# An antibody against the loops of a YjgF-like protein

A phenylalanine in a loop of the target, a YjgF-like protein from leotiomyceta, rested its ring among an antibody's leucines. Around it lay a site made largely of loops, mixing greasy side chains, charges and exposed backbone.

The target: MVYVSGSLGIDPSTGRFVEGTVADRTDQIFRNISAILQEAGSSLKNIVKVNIFLTDMSNFQIMNEAYAKNIPEGVKPVRTCVAVKELPFGSDVEIECIAALDAV

The starting antibody Fv: VH: QVQLVQSGAEVKKPGASVKLSCKASGFNLNNYAISWVRQAPGQGLEWMGEILALLGITNYAQKFQGRVTITADTSTSTAYMELSSLRSEDTAVYYCARESSLKTEEDPDQLYLVLDSWGQGTLVTVSS VL: DIQMTQSPSSLSASVGDKVTITCHASQGINKNLAWYQQKPGKAPKPLIYAASTLQSGVPSRFSGGGSGADYTLTISSLQPEDFATYYCQQTKSVPSTFGQGTKVEIK

Modelled complex:
Amino acid sequence: MVYVSGSLGIDPSTGRFVEGTVADRTDQIFRNISAILQEAGSSLKNIVKVNIFLTDMSNFQIMNEAYAKNIPEGVKPVRTCVAVKELPFGSDVEIECIAALDAV
Amino acid sequence: QVQLVQSGAEVKKPGASVKLSCKASGFNLNNYAISWVRQAPGQGLEWMGEILALLGITNYAQKFQGRVTITADTSTSTAYMELSSLRSEDTAVYYCARESSLKTEEDPDQLYLVLDSWGQGTLVTVSS
Amino acid sequence: DIQMTQSPSSLSASVGDKVTITCHASQGINKNLAWYQQKPGKAPKPLIYAASTLQSGVPSRFSGGGSGADYTLTISSLQPEDFATYYCQQTKSVPSTFGQGTKVEIK
């Protein structure tokens, strides 16, 4: 199993949040998670659990649209989404996940 | 209360190195980037670089690439900036500052950066 | 790199005057602009972020505006404590850059 710690909508090459909405930051989070999973011998299709943290639940629908585009079709991971007071660096969204390794 | 307290003044000779400290209190260093900004006597502000300690990301202005190293020790809540191969034009006050990303009412979706808390500055004098 | 040019370099004004400082970016920065006040011998103090949003505790006589590449800081009624140098900073891209500063002297 691969445990991916909380990821933020920061471009790792610049250390800056991607511009736009919480949807754009969600897309960047999944790019970051995908890179981590690939290095560990997994992929987005192997995600089994996702935890999503928002600083404002009014962003849920916009975040969820981006989330759905990034999660492969088929059996979806189990998911929890909650509001929190603050996230690192002033982020408005943070996502962590657990993924199965590719079968060996 | 958010506070950044910097190490004391330094006098160095050309060719030496200096390592300055910036102790943070009132916030978690893992949750904020720290920038280093210098100001030569009578001159403006010059951004040197930053560290996002939680993510292990550092960024440097091209002018300082190869001479500057910014680090952080989150267990002591302290950021550091080391500048090597010192020259007389490196004589300046060196500031550390906390970066915040904030939203606005007019644009509640976009995050905007500001250096919202600054250390008191450290004078580094480079003379032969 | 994005270059920031402030105008004027310095100015003198009387208490009660309206003061306007401009900041021009070498390309559009989409309101990723902050303003700072610095008094002699002191660290800079944040005034404005996102081009127009006042930091907490900043007097309402300060305001900011602009878009694209051109931004302004306005002090509507200059006070004695506003004698300082003012800097803009673009925060759109790395490396971040400051304008060269505008010194405001009270006559």

That phenylalanine, target F89, met the heavy chain's CDR-H2 loop. CDR-H3 lay across target F17, R25 and D92, while the light chain reached target R16 and E19. Numbering is sequential along each chain.

All structures were modeled, and every verdict on binding was a prediction drawn from the modeled interface, not a measurement. Each design was made from and compared with the parent, the best design up to that point.

## CDR-H3 and its neighbors

If heavy-chain L111→Q were made in CDR-H3, binding would probably be compromised. The leucine had rested against target F17 and R25. Glutamine kept F17 and hydrogen-bonded to the target's G90 backbone but let go of R25, and neighboring packing loosened. The polar bond apparently did not repay the lost packing.

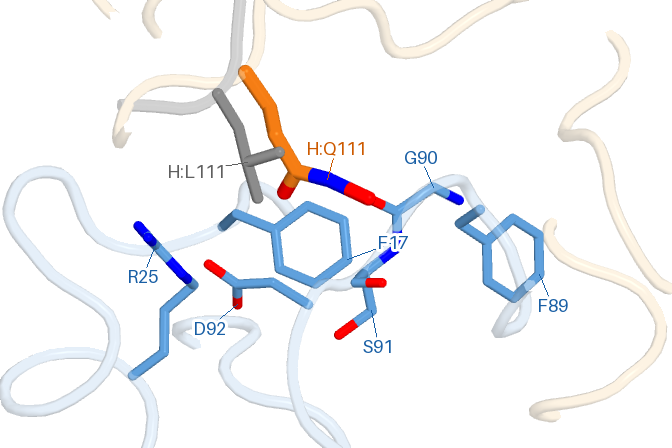
Heavy-chain L111→Q, with the old side chain in gray, the new in orange, and target residues including F17, R25 and G90 in blue. Each close-up shows one of several predicted models, with close polar atoms joined by dashes; a bond that most other predictions lack is treated as absent in the text.

The design carrying heavy-chain Y32→M in CDR-H1 matched the parent in predicted binding. Tyrosine had only grazed target E86 and F89, and methionine grazed F89, so little seemed at stake. Ties left the parent in place.

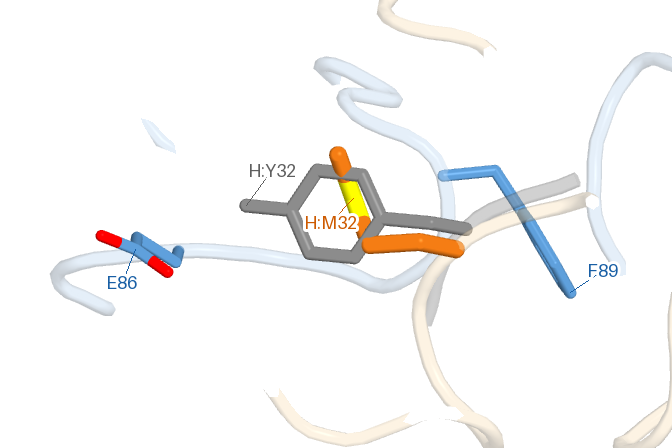
Heavy-chain Y32→M beside target E86 and F89.

With light-chain T91→D in CDR-L3, predicted affinity improved over the parent. Threonine had hardly reached target R16, whereas aspartate lay against it and formed a salt bridge. The arginine already paired with heavy-chain E50, but its broad charged tip can engage several partners. The change was kept.

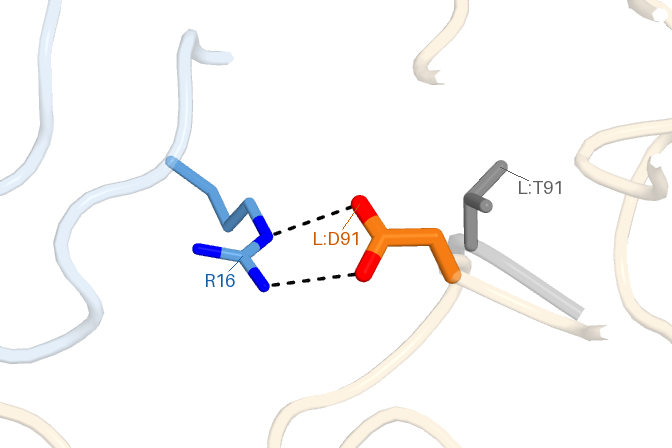
Light-chain T91→D beside target R16.

Heavy-chain L55→P in CDR-H2, with K103→N and L111→E in CDR-H3, amounted to a probable severe impairment. The old side chains had covered target I10, F89, F17 and R25 and formed a salt bridge with D92. The variant could not be placed reliably on the target, so the damage could not be traced.

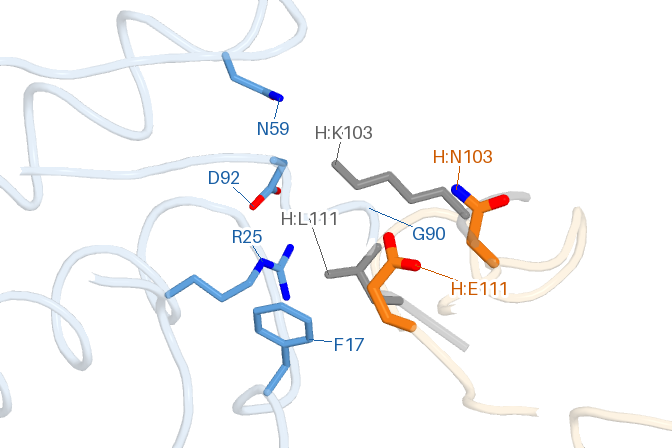
Heavy-chain L111→E and K103→N near target F17, R25 and D92.

Once heavy-chain S101→N was introduced in CDR-H3, the antibody became a tighter predicted binder. Asparagine preserved serine's contact with target F17 and added a hydrogen bond to the F89 backbone, plausibly because its amide reached farther. It was carried forward.

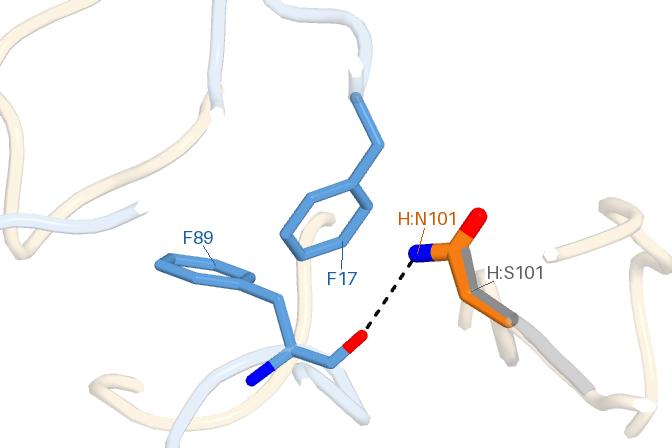
Heavy-chain S101→N beside target F17 and F89.

## Around target F89 and F17

If heavy-chain A33→R and L52→G were combined with light-chain K92→T, binding would probably be badly compromised. The CDR-H1 alanine had skimmed target F89, the CDR-H2 leucine had covered G15 and F89, and the CDR-L3 lysine had paired with E19. No trustworthy bound structure emerged to separate their effects.

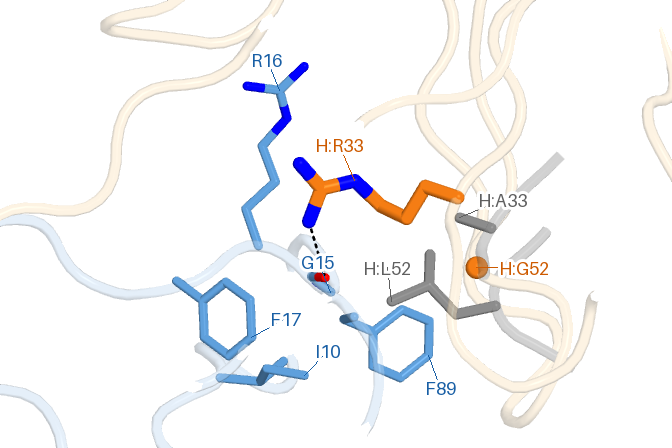
Heavy-chain A33→R and L52→G near target G15 and F89.

The design carrying heavy-chain E50→Y, N101→F and D109→W fell far short of the parent in predicted binding. Tyrosine gave up the CDR-H2 salt bridge to target R16, although heavy-chain E99 formed one instead. Phenylalanine lost the bond to the target's F89 backbone, and tryptophan added contact with target I62. Aromatic bulk seemed a poor substitute for well-placed polar groups.

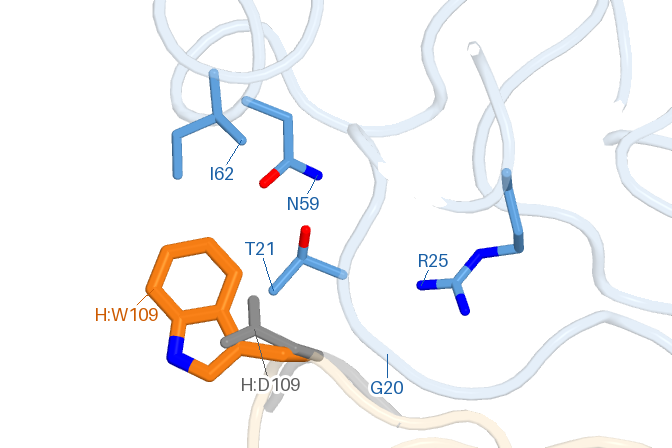
Heavy-chain D109→W near target T21, R25 and I62.

With heavy-chain L54→N in CDR-H2, predicted affinity was retained. Asparagine still lay against target F89 but no longer P88, suggesting that the proline contact contributed little.

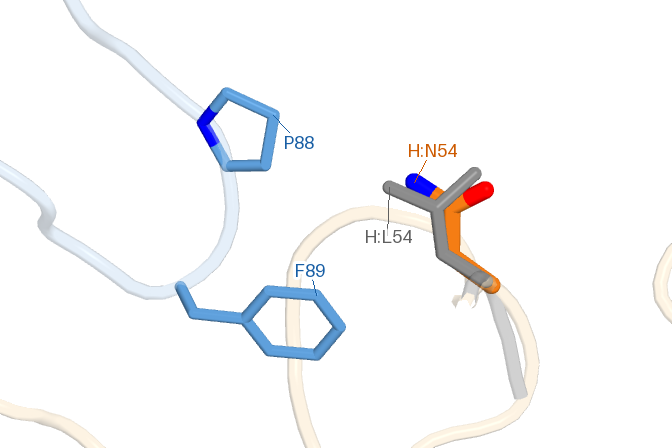
Heavy-chain L54→N beside target P88 and F89.

Heavy-chain Y32→K, L55→Y and L111→Y together were a probable impairment. Lysine only brushed target F89, and the CDR-H2 tyrosine traded target I10 for L8. The CDR-H3 tyrosine kept leucine's contacts and bonded to the target's G90 and D92 backbone, while heavy-chain K103 lost its packing against D92. The contacts did not clearly explain the decline.

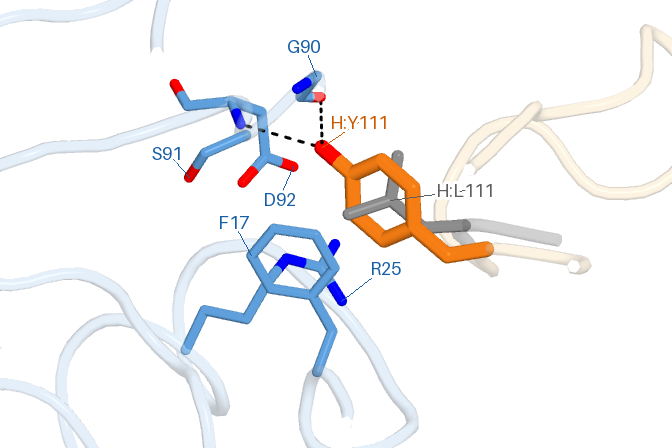
Heavy-chain L111→Y among target F17, R25, G90, S91 and D92.

Once heavy-chain L111→D was introduced, the antibody became a weaker predicted binder. Aspartate scarcely reached target F17 and lost R25, and the salt bridge from heavy-chain K103 to target D92 disappeared. Despite the nearby arginine, this spot seemed to prefer a hydrocarbon to a short acid.

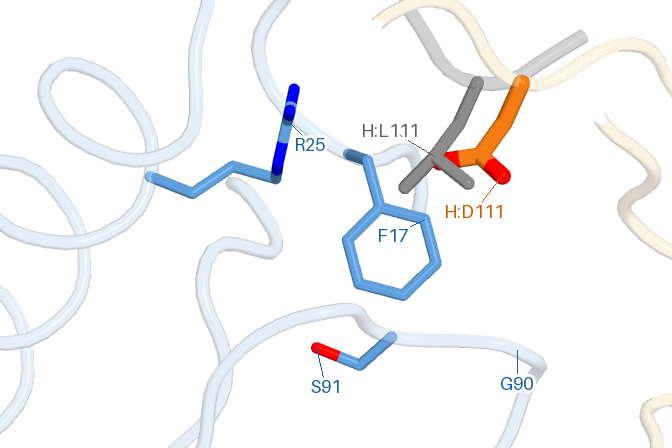
Heavy-chain L111→D near target F17, R25 and G90.

If heavy-chain N101→A were made, binding would probably suffer greatly. Alanine touched target F17 and G90, but a methyl group could not hydrogen-bond to the F89 backbone. CDR-H2 also lost contacts with target I10 and G15. This strengthened the case for asparagine's amide.

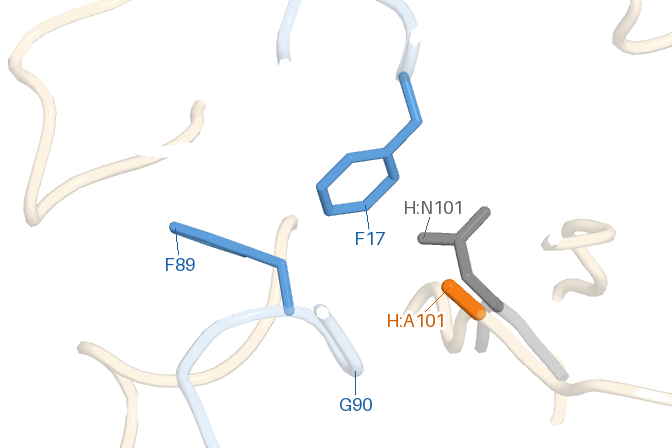
Heavy-chain N101→A beside target F17, F89 and G90.

The design carrying heavy-chain A33→M underperformed the parent by a wide margin in predicted binding. Methionine pressed against target F89, which alanine had only skimmed, while heavy-chain L55 lost target I10. The larger side chain may have crowded the site, though the contacts alone did not explain so large a drop.

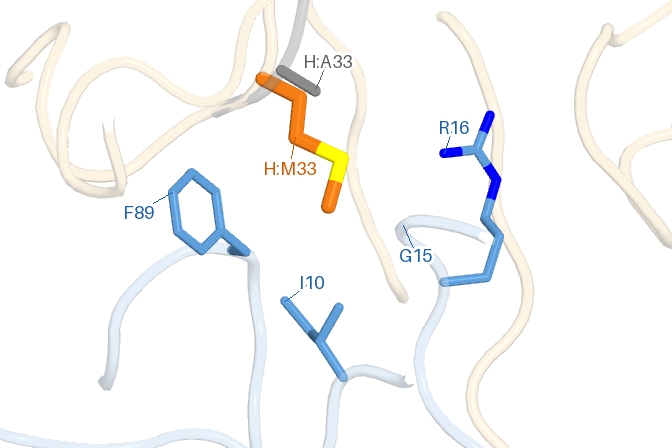
Heavy-chain A33→M near target I10 and F89.

## Charged residues across the site

With heavy-chain N101→S and L113→A plus light-chain D91→T, predicted affinity was sharply diminished. The reversions removed the bond to the target's F89 backbone and a salt bridge to R16, while alanine gave up CDR-H3's faint leucine contact with R16. Undoing the earlier gains likely explained much of the loss.

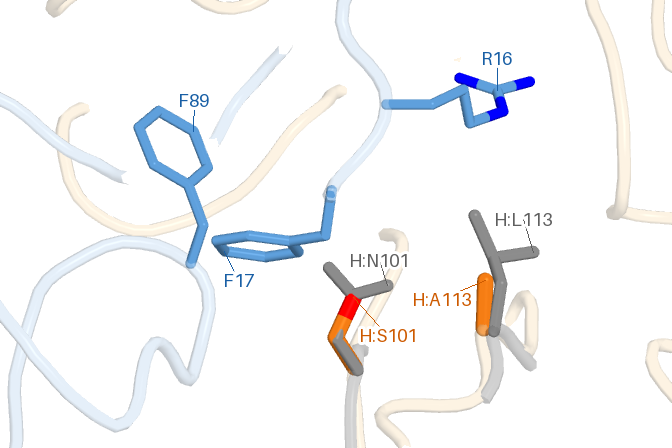
Heavy-chain N101→S and L113→A near target R16, F17 and F89.

Heavy-chain N31→R, I57→D and D109→T added up to a probable impairment. In CDR-H1, arginine exchanged contact with target P88 for a salt bridge to E86, and in CDR-H3 threonine preserved the contacts with T21 and R25. Aspartate, however, lost target G15, and its CDR-H2 neighbors lost contacts with I10, T14 and F89, perhaps outweighing the new charge pair.

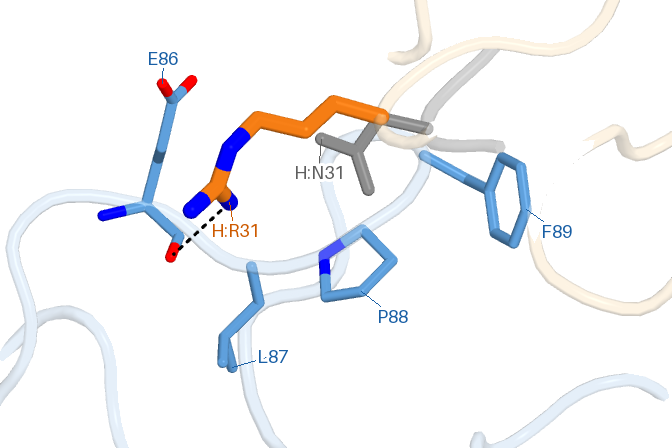
Heavy-chain N31→R near target E86, P88 and F89.

Once heavy-chain T58→I and Q110→N and light-chain N32→F were introduced, the antibody became a tighter predicted binder. Heavy-chain position 58, in CDR-H2, had no lasting target contact either way. The shorter CDR-H3 asparagine kept its bond to the target's G20 backbone but withdrew from E19. In CDR-L1, phenylalanine lay against target E19 in place of a hydrogen bond, which light-chain N30 now supplied. All three changes were kept, though none could be credited alone.

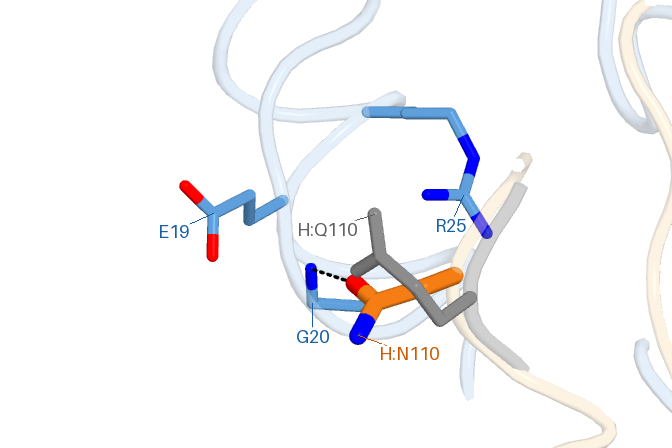
Heavy-chain Q110→N near target E19, G20 and R25.

If heavy-chain N31→D were made, binding would probably be about the same. This position's hydrogen bond to target F89 ran from backbone to backbone, so either side chain could support it.

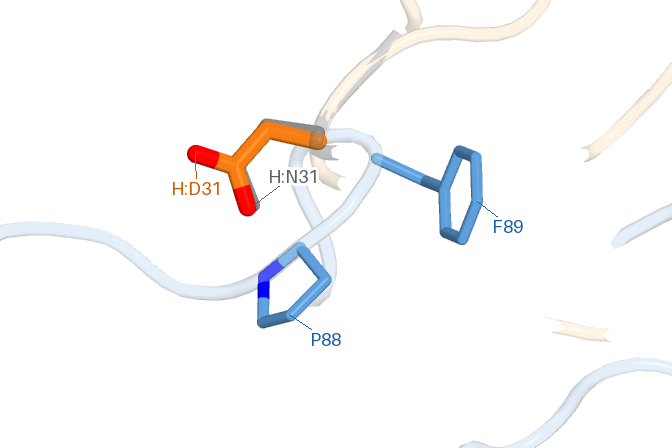
Heavy-chain N31→D beside target P88 and F89.

The design carrying heavy-chain I57→T with light-chain D91→V and K92→R roughly matched the parent in predicted binding. Threonine lost target G15, and arginine preserved the salt bridge to target E19. Valine replaced the salt bridge to target R16 with a backbone hydrogen bond, while heavy-chain L113 settled against R16, possibly compensating.

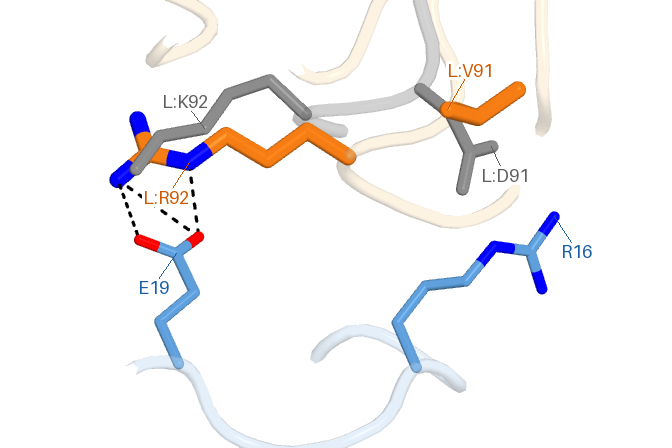
Light-chain K92→R and D91→V beside target R16 and E19.

## The interface as a whole

The best design carried heavy-chain T58→I, S101→N and Q110→N with light-chain N32→F and T91→D, and it was predicted to bind far better than the start.

Its sequence: VH: QVQLVQSGAEVKKPGASVKLSCKASGFNLNNYAISWVRQAPGQGLEWMGEILALLGIINYAQKFQGRVTITADTSTSTAYMELSSLRSEDTAVYYCARESNLKTEEDPDNLYLVLDSWGQGTLVTVSS VL: DIQMTQSPSSLSASVGDKVTITCHASQGINKFLAWYQQKPGKAPKPLIYAASTLQSGVPSRFSGGGSGADYTLTISSLQPEDFATYYCQQDKSVPSTFGQGTKVEIK

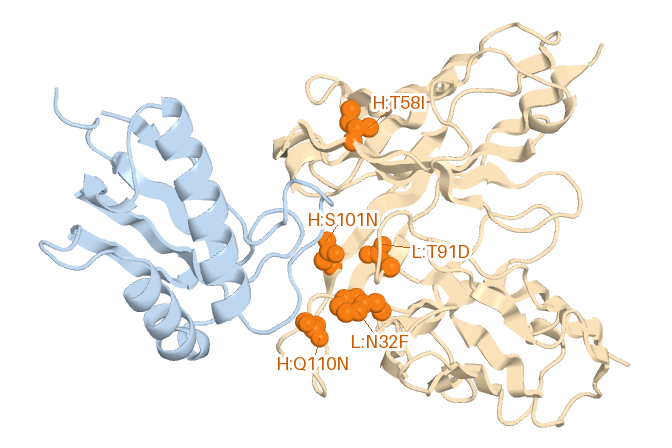
The final complex, with the target in pale blue, the antibody in pale orange and the changed side chains as orange spheres.

Around target F17 and F89, the predictions favored asparagine at heavy-chain 101 to reach the backbone, leucine at heavy-chain 111 to cover F17 and R25, and a small residue at heavy-chain 33. Heavy-chain L52 and L55 supplied a greasy surface for F89, although neither was changed alone.

The favored design also met charge with opposite charge: heavy-chain E50 and light-chain D91 at target R16, light-chain K92 at target E19, and heavy-chain K103 at target D92. Of these, only light-chain D91 showed a benefit in isolation, and even it was replaceable alongside other changes.

Heavy-chain positions 31, 32 and 54 each tolerated a substitution. The predictions argued against bulk at heavy-chain 33, polar or acidic replacements at heavy-chain 111, and giving up the amide at heavy-chain 101.